# An antibody Fv against a Treponema primitia HEPN domain protein

The target was a HEPN domain protein from Treponema primitia: MNLKDTIQWFYKAAEDYDAAKILNSALKKHNEIICYLCSQATEKYLKGYLVYNDHEIENTHNLPYLNNLCLQYDNCFNDIKDECSLLNKFNNNIRYPDGIEANSNDVNLSFKALENIINLEALKKLEQIIQNQNTEKVFEQRRKNNP

The starting Fv, numbered sequentially along each chain, was: VH: QVQLVQSGAEVKKPGSSVKVSCKASGGSISSYAIGWVRQAPGQGLEWVGSVLLLFDKVNYARKFQGRVTITADKSSNIAYMELTSLRFEDTAVYYCARGLSKRFLETLSSALHIFDVWGQGTTVTVSS VL: QSALTQPPSASGSPGQSVTISCTGTYNDFGYDFEVSWYQQHAGKVPKLMIFEDSKRPSGVPDRFSGSKSGNTASLTVSGLQAEDEADYYCSSYILAKKVAVFGGGTKLTVL

Computed backbone of the complex, before any changes:
């Protein structure tokens, strides 16, 4: 797979993150769906990273499992094991009527977990690669044309 | 240094259309957002819309929805804004501006309101 | 009407400090209120002075400072100089609507 597919996964992850922020800013409480969206964003960040590394995407929502796959490519994913375990609790709950309730502390911890995940060095480097690839292509052409 | 150079002034009749160009130099527009901001005579700045070229996504201010089209040609490094069904109140200076994309993993919003490089402006006059 | 409210004017004497406010509603911005500030001299293009509430781009003097409390952002110009006379605009993003907005602008006069 190519960098274009990774970008689409990251776009969808960022949309879920933005949606969680919108709901958290509302006057009415939406604790369960907010935590669910944080877990969905994380799933998409991890799958986007796997796509970048040409790893075949599985149909799974298991965040600790996806993080363990990412560990095959970079040890820094050890730093988010607790975050993935936390968010994984909300991946299944909200889809069913008897799911676990979430309180405001769960919301705060979910946002903090997501902040830690997007600040992981492997993801920050990949974000920079995506941004710099278009800039570097232009600068490389100018250098080749202007020895 | 990224520079944005816009097309020249235009005089248009009501009900017609205008298409303003914005050519970037010193960097590819593919890694930036390009925003369009207008300023009517004696008035403040008004956001028209932005294109997030990395994702091929465009957002428009509600008042322009249906009349404005923002596009770009990545190979020529030119962004465009076309405004149709022109009215007298569309008389303004139209600026293009580069949106600063700090962390797209965190939010899609920063490139839409943080404009660090501005074009010189294009005066569009709508008169009979 | 703009979603961001600024006073239409502000003034100060050379050497003084002036603060310009920018207020958004909770309904539009919620807890994700983030502001940038622009300076525009008469007949010139706008210039980014502050982004992310308080950060200065390279080349902007440190006498320009930004802060935010709740949904009110402030631009403070200390050590006021004649060249600071300009229009000042705040800008932010309404996440739920996916749109940027500008405040109505503040004309700063140096007396």
């Amino acid at each position: 797979m190519n960098l274009k597919d990774t970008i689409q996964w990251f776009y969808k992850a960022a949309e879920d993150y933005d949606a969680a922020k919108i709901l958290n800013s509302a006057l009415k409480k939406h604790n369960e769906i907010i935590c669910y969206l944080c877990s969905q964003a994380t799933e998409k960040y991890l799958k986007g990273y796997l796509v970048y590394n040409d790893h075949e995407i599985e149909n799974t929502h298991n965040l600790p499992y996806l993080n363990n796959l990412c560990l095959q490519y970079d040890n820094c994913f050890n730093d988010i094991k607790d975050e993935c375990s936390l968010l994984n609790k909300f991946n299944n709950n909200i889809r069913y009527p008897d799911g676990i309730e979430a309180n405001s502390n769960d919301v705060n911890l979910s946002f903090k977990a997501l902040e830690n995940i997007i600040n992981l060095e492997a993801l920050k480097k990949l974000e920079q690669i995506i941004q710099n690839q278009n800039t570097e292509k232009v600068f490389e052409q100018r250098r080749k044309n202007n020895p | 240094q990224v520079q944005l150079v816009q097309s020249g002034a235009e005089v248009k009749k009501p009900g017609s259309s205008v298409k303003v160009s914005c050519k970037a130099s010193g960097g590819s527009i593919s890694s930036y957002a390009i925003g369009w901001v207008r300023q009517a005579p004696g008035q403040g700045l008004e956001w028209v819309g932005s294109v997030l070229l990395l994702f091929d996504k465009v957002n428009y201010a509600r008042k322009f929805q249906g009349r404005v089209t923002i596009t770009a040609d990545k190979s020529s490094n030119i962004a465009y804004m076309e405004l149709t069904s022109l009215r007298f109140e569309d008389t303004a200076v139209y600026y293009c501006a580069r949106g600063l994309s700090k962390r797209f993993l965190e939010t899609l919003s920063s490139a839409l309101h943080i404009f660090d490089v501005w074009g010189q402006g294009t005066t569009v006059t709508v008169s009979s | 009407q703009s979603a961001l409210t600024q006073p239409p004017s502000a003034s100060g004497s050379p050497g003084q400090s002036v603060t310009i406010s920018c207020t958004g509603t909770y309904n539009d911005f919620g807890y994700d209120f983030e502001v940038s500030w622009y300076q525009q001299h008469a007949g010139k293009v706008p210039k980014l002075m502050i982004f992310e509430d308080s950060k200065r781009p390279s080349g902007v003097p440190d006498r320009f400072s930004g802060s935010k409390s709740g949904n009110t952002a402030s631009l403070t110009v200390s050590g006021l100089q004649a060249e600071d006379e300009a229009d000042y605009y705040c800008s932010s993003y309404i996440l739920a609507k996916k749109v940027a907005v500008f405040g109505g602008g503040t004309k700063l006069t140096v007396l």

All structures and binding effects here were computed, not measured, and may be mistaken.

## The CDR loops along the target's helices

The first design combined heavy-chain K57L and L108W. Lys57 had rested against the target's Tyr11, and Leu108 against Tyr11 and Ala14. Under these changes, predicted affinity went down. The complex could not be modelled reliably, so no new contacts could be read. Tryptophan may have been too bulky, but either change could have been responsible.

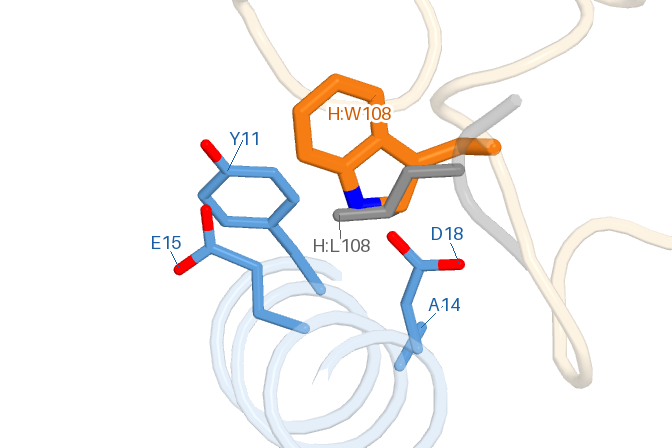
Heavy-chain L108W near target Tyr11, Ala14, Glu15 and Asp18, with the old side chain gray, the new one orange and target residues blue. The close-ups each come from a single predicted structure, whose polar contacts are dashed; the text follows the consensus of the predictions, so the two can differ.

Next came light-chain G30T and Y31L. Gly30 had grazed the target's Ser25, while Tyr31 lay against it and made a backbone hydrogen bond. Afterward, the binder was predicted to hold on about as tightly as the working design. Neither new residue kept a steady contact, but heavy-chain Leu108 and Ser109 gained hydrogen bonds to target Asp18, perhaps offsetting the losses. Neither change was kept.

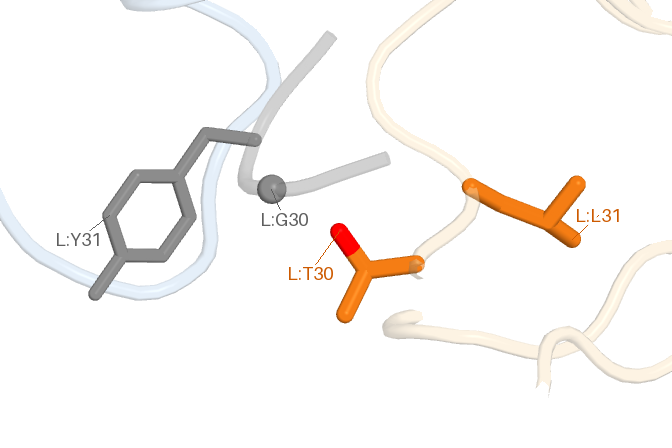
Light-chain G30T and Y31L, with the old binder laid onto the new pose and no target residue near enough to draw.

Heavy-chain L105F replaced a CDR-H3 leucine that nestled among the target's Phe10, Tyr45, Leu123 and Glu127, its backbone hydrogen-bonding to Tyr45 and Glu127. According to the model, this decreased binding. Phenylalanine added contact with Ile118 but lost the bond to Glu127, suggesting that in this loop the ring fitted only at the backbone's expense.

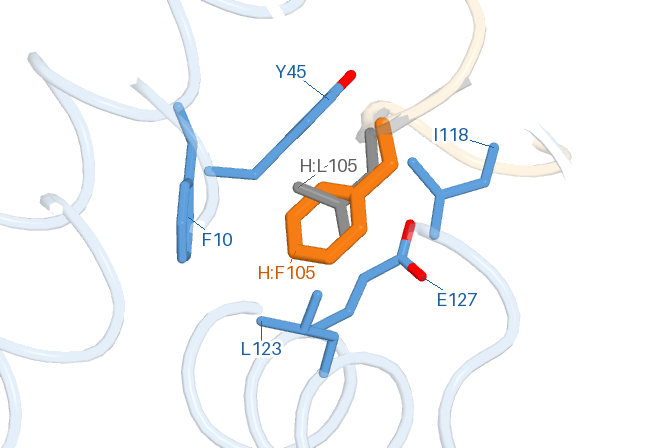
Heavy-chain L105F among target Phe10, Tyr45, Ile118, Leu123 and Glu127.

Heavy-chain G26Y and Y32P altered CDR-H1, where Gly26 had brushed the target's Arg142 and Tyr32 had no steady partner. Under this pair, predicted affinity held steady. Neither replacement settled against the target, so both positions probably lay outside the useful interface. The working design stayed as it was.

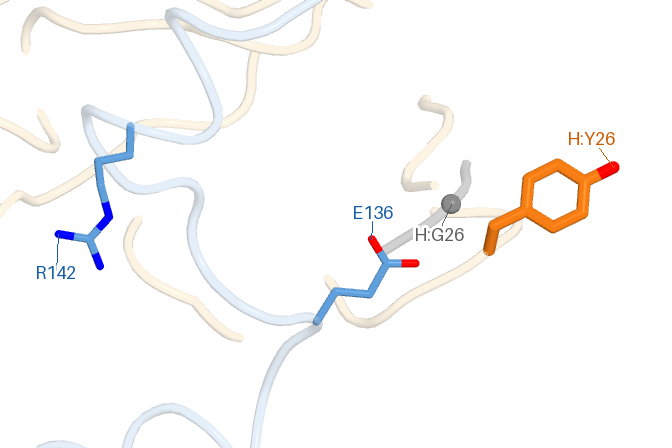
Heavy-chain G26Y near target Glu136 and Arg142.

## The tip of CDR-H3

The next design carried heavy-chain F104I and E106M. Phe104 had contacted the target's Phe10, Glu127, Ile130 and Gln131, with a backbone bond to Glu127. Glu106 had touched Ile118 and made a backbone bond to Lys21. After these changes, the modelled binder held on more tightly, and this became the working design.

Ile104 only skimmed the target, while Met106 reached target Phe10, Tyr45 and Ile118 and took over the backbone bond to Tyr45 from heavy-chain Leu105. That leucine left Tyr45 and Leu123 and met Ile130. A flexible, nonpolar methionine plausibly suited this hydrophobic patch better than glutamate, although the two changes were not tested apart.

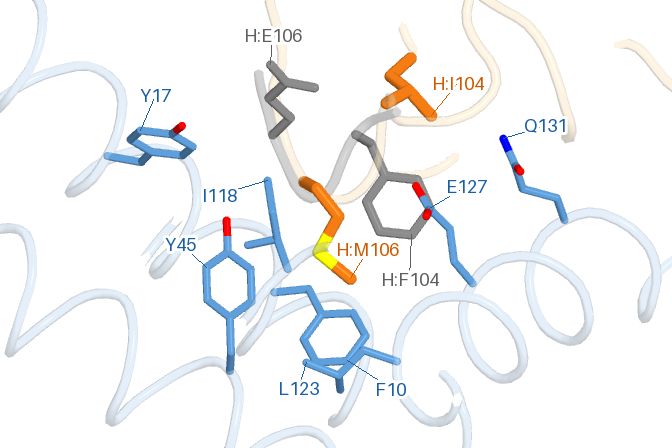
Heavy-chain F104I and E106M with target Phe10, Tyr45, Ile118, Glu127 and neighboring residues.

Heavy-chain L54S and M106P followed. Leu54, in CDR-H2, had leaned on the target's Ile7 and Ile130, and Met106 had the contacts just described. According to the model, the pair greatly decreased binding. Ser54 hardly reached the isoleucines, and Pro106 touched Tyr17 and Ile118 but lost Phe10 and Tyr45. Both changes removed nonpolar contact, and proline's lack of a backbone NH may explain the missing bond to Tyr45.

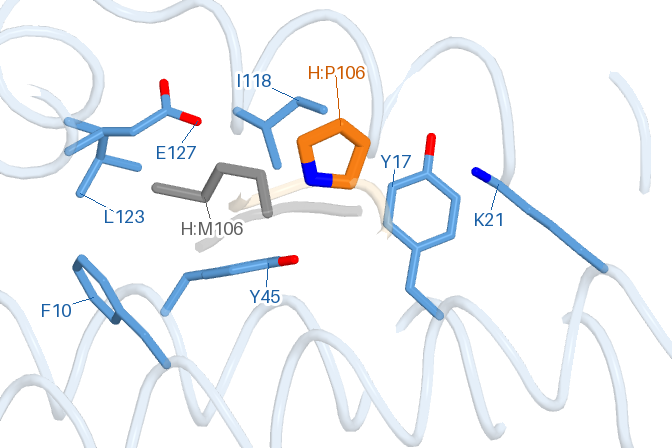
Heavy-chain M106P near target Phe10, Tyr17, Tyr45 and Ile118.

Heavy-chain R103G removed an arginine that formed a salt bridge with the target's Glu127 and hydrogen bonds to Asn119 and the Ile118 backbone. Under R103G, predicted affinity fell sharply. No dependable binding pose emerged. Arginine's long, charged side chain can tie several acceptors together, and it probably anchored the loop.

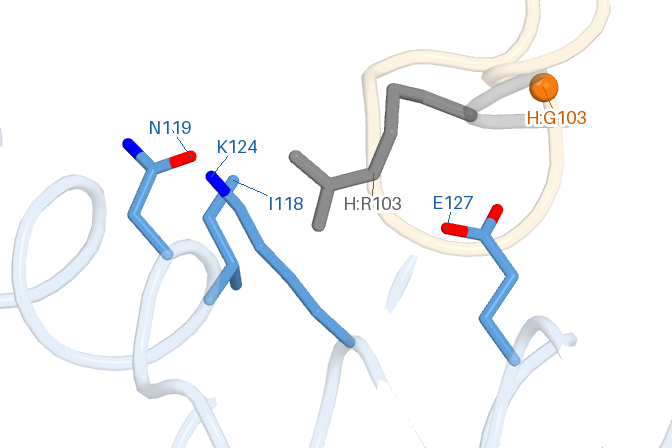
Heavy-chain R103G near target Ile118, Asn119, Lys124 and Glu127.

## CDR-H3 and the light-chain loops

Heavy-chain L108I was paired with light-chain L95Y. Leu108 had touched the target's Tyr11 and Ala14, and Leu95 its Asp18, Lys21 and Ile22. After these changes, the binder was predicted to hold on more loosely than the working design. Ile108 made only glancing contact, Tyr95 kept Lys21 and Ile22 but lost Asp18, and heavy-chain Met106 lost its bond to Tyr45. Either isoleucine's branching near the backbone or tyrosine's bulk could have disturbed the fit.

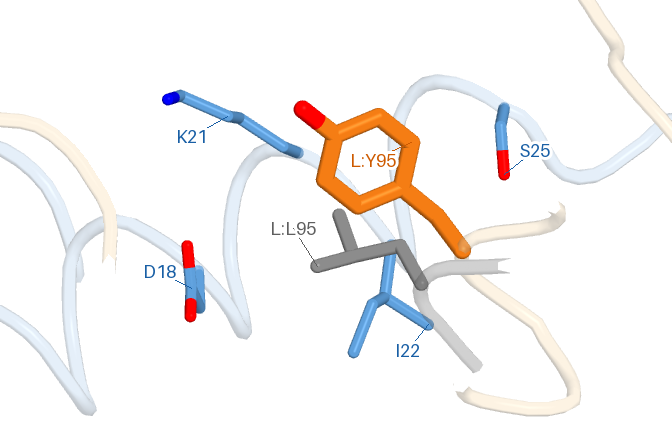
Light-chain L95Y beside target Asp18, Lys21, Ile22 and Ser25.

Another design joined heavy-chain K102R with light-chain D32L. Lys102 had lightly touched the target's Glu127 and Gln131, while Asp32 sat against Lys21. According to the model, this decreased binding. Arg102 remained as marginal as the lysine, Leu32 lost Lys21, and light-chain Tyr26 let go of target Ser25. Removing a negative charge beside a lysine was a plausible, though unisolated, cause.

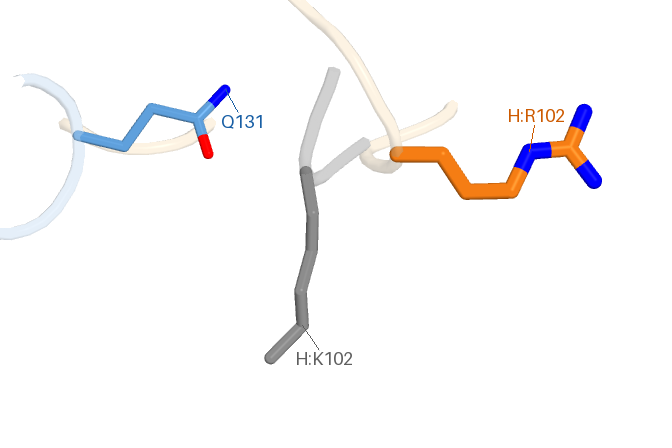
Heavy-chain K102R near target Gln131.

Heavy-chain L105F then returned, together with heavy-chain A111R. Leu105 now contacted the target's Phe10, Glu127 and Ile130, with a backbone bond to Glu127, and Ala111 had no steady partner. Under these changes, predicted affinity went up, and both entered the working design.

Phe105 kept the leucine's contacts and added target Ile7 and a backbone bond to Tyr45, while Arg111 just reached the acidic Glu115. L105F had lowered predicted binding earlier, so the rearranged loop containing Ile104 and Met106 may have made room for the ring. Alternatively, Arg111 may have supplied the gain.

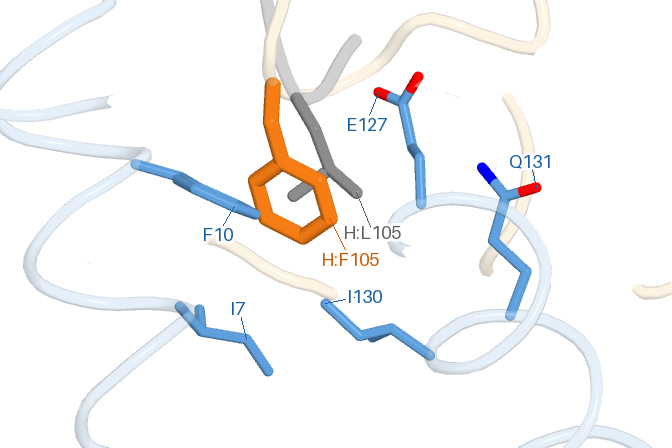
Heavy-chain L105F among target Ile7, Phe10, Glu127, Ile130 and Gln131.

Light-chain Y31L and L95E came next. Tyr31 had touched the target's Leu27 and shared a backbone hydrogen bond with Ser25, and Leu95 had rested on Lys21 and Ile22. Afterward, the modelled binder held on more loosely than the working design. Leu31 kept the bond but lost Leu27, and Glu95 scarcely met either partner. Since Y31L had appeared in a neutral design, suspicion fell more on glutamate, a poor match for the nonpolar Ile22.

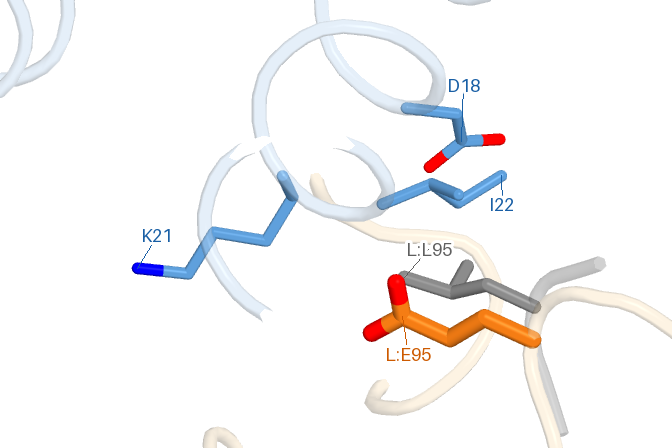
Light-chain L95E beside target Asp18, Lys21 and Ile22.

Heavy-chain R103N and M106F altered two CDR-H3 residues. Arg103 had bonded to the target's Ile118, Asn119 and Glu127, while Met106 lay among Phe10, Tyr45, Ile118, Leu123 and Glu127. According to the model, the pair greatly decreased binding. Asn103 made none of the arginine's bonds, and Phe106 retained only Ile118. Asparagine was probably too short, and the rigid ring may not have fitted where methionine had.

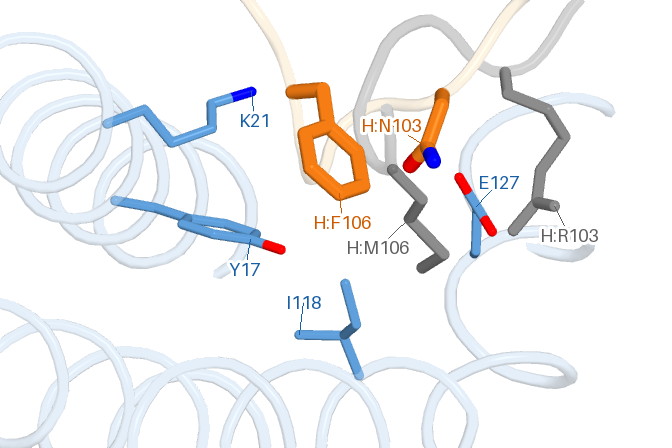
Heavy-chain R103N and M106F near target Tyr17, Lys21, Ile118 and Glu127, with the old binder laid onto the new pose.

## CDR-H2 and the flanks of CDR-H3

Heavy-chain L54F replaced a leucine that by now touched only the target's Asn134. Under L54F, predicted affinity went up, and the change joined the working design. Phe54 kept Asn134 and recovered the contact with Ile130, while heavy-chain Lys57 gained a hydrogen bond to target Tyr11. The larger nonpolar side chain likely spanned a gap that leucine had left.

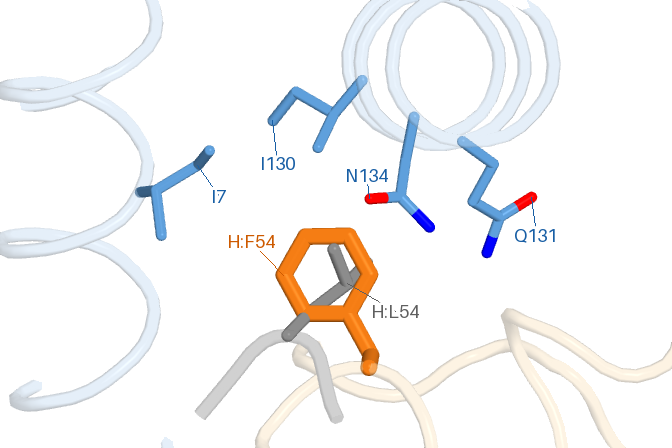
Heavy-chain L54F near target Ile7, Ile130, Gln131 and Asn134.

Heavy-chain R103N was then made alone, at the arginine that linked the target's Ile118, Asn119 and Glu127. After this change, the binder was predicted to hold on far more loosely than the working design. Asn103 only brushed Glu127. Polarity alone was apparently insufficient without arginine's reach and charge, and this change could account for the earlier loss alongside M106F.

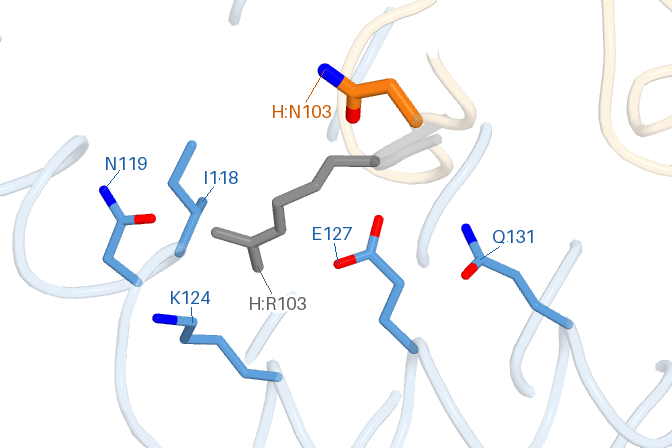
Heavy-chain R103N near target Ile118, Asn119, Lys124, Glu127 and Gln131.

Heavy-chain R103N was also combined with heavy-chain L108F. Arg103 had the same three partners, and Leu108 now lay against the target's Tyr17 and Lys21. According to the model, this greatly decreased binding. Phe108 preserved the leucine's contacts, but Asn103 again lost the salt bridge and hydrogen bonds, which probably explained the drop.

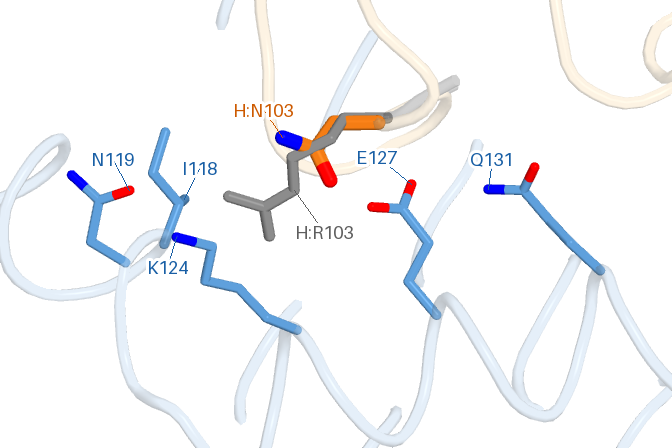
Heavy-chain R103N, from the design with L108F, near target Ile118, Asn119 and Glu127.

Heavy-chain S31T was paired with heavy-chain L108F. Ser31 had touched the target's Gln131, and Leu108 its Tyr17 and Lys21. Under these changes, predicted affinity held steady. Both replacements kept the same partners, suggesting that the extra bulk was tolerated but added little. Neither was carried forward.

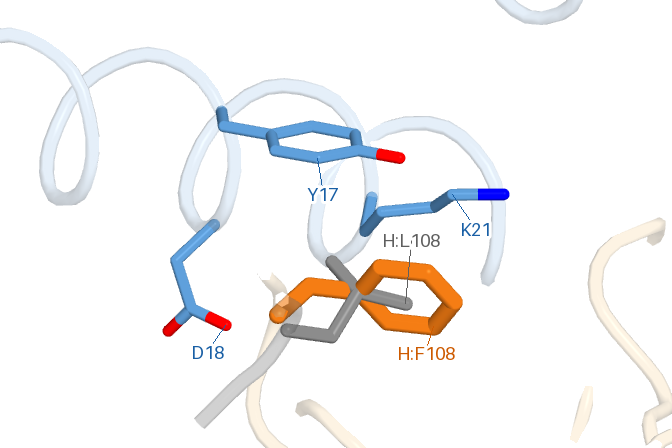
Heavy-chain L108F beside target Tyr17, Asp18 and Lys21.

## The whole interface

The best design carried heavy-chain L54F, F104I, L105F, E106M and A111R, with the light chain unchanged. It was predicted to bind far better than the starting Fv, with a confidently modelled interface.

Its sequence was: VH: QVQLVQSGAEVKKPGSSVKVSCKASGGSISSYAIGWVRQAPGQGLEWVGSVLLFFDKVNYARKFQGRVTITADKSSNIAYMELTSLRFEDTAVYYCARGLSKRIFMTLSSRLHIFDVWGQGTTVTVSS VL: QSALTQPPSASGSPGQSVTISCTGTYNDFGYDFEVSWYQQHAGKVPKLMIFEDSKRPSGVPDRFSGSKSGNTASLTVSGLQAEDEADYYCSSYILAKKVAVFGGGTKLTVL

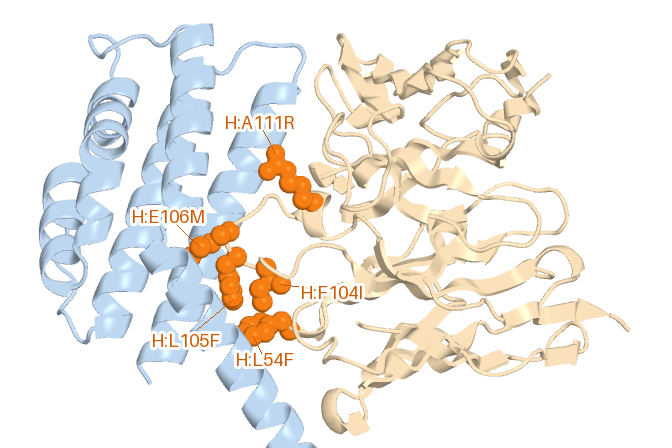
The final complex, with the target pale blue, the binder pale orange and the side chains that differ from the start as orange spheres.

The predictions favored an interface centered on CDR-H3. Heavy-chain position 103 needed arginine to link the target's Ile118, Asn119 and Glu127. Beside it, heavy-chain Phe105 and the flexible Met106 together covered a hydrophobic patch of Ile7, Phe10, Tyr11, Tyr45, Ile118 and Leu123, while the loop's backbone bonded to Tyr45 and Glu127. Phenylalanine at 105 was favored only in the company of Ile104, Met106 and Arg111.

Around this core, the models favored a large nonpolar residue at heavy-chain 54 against target Ile130, leucine or phenylalanine at heavy-chain 108 against Tyr17 and Lys21, and leucine at light-chain 95 against Ile22. Complementary charges completed the final interface, with heavy-chain Arg111 pairing with target Glu115 and light-chain Asp32 with Lys21.

The clearest thing to avoid was shortening heavy-chain Arg103. With less certainty, because the changes came in pairs, the predictions also disfavored serine at heavy-chain 54, proline or phenylalanine at 106, tryptophan or isoleucine at 108, leucine at light-chain 32, and tyrosine or glutamate at light-chain 95.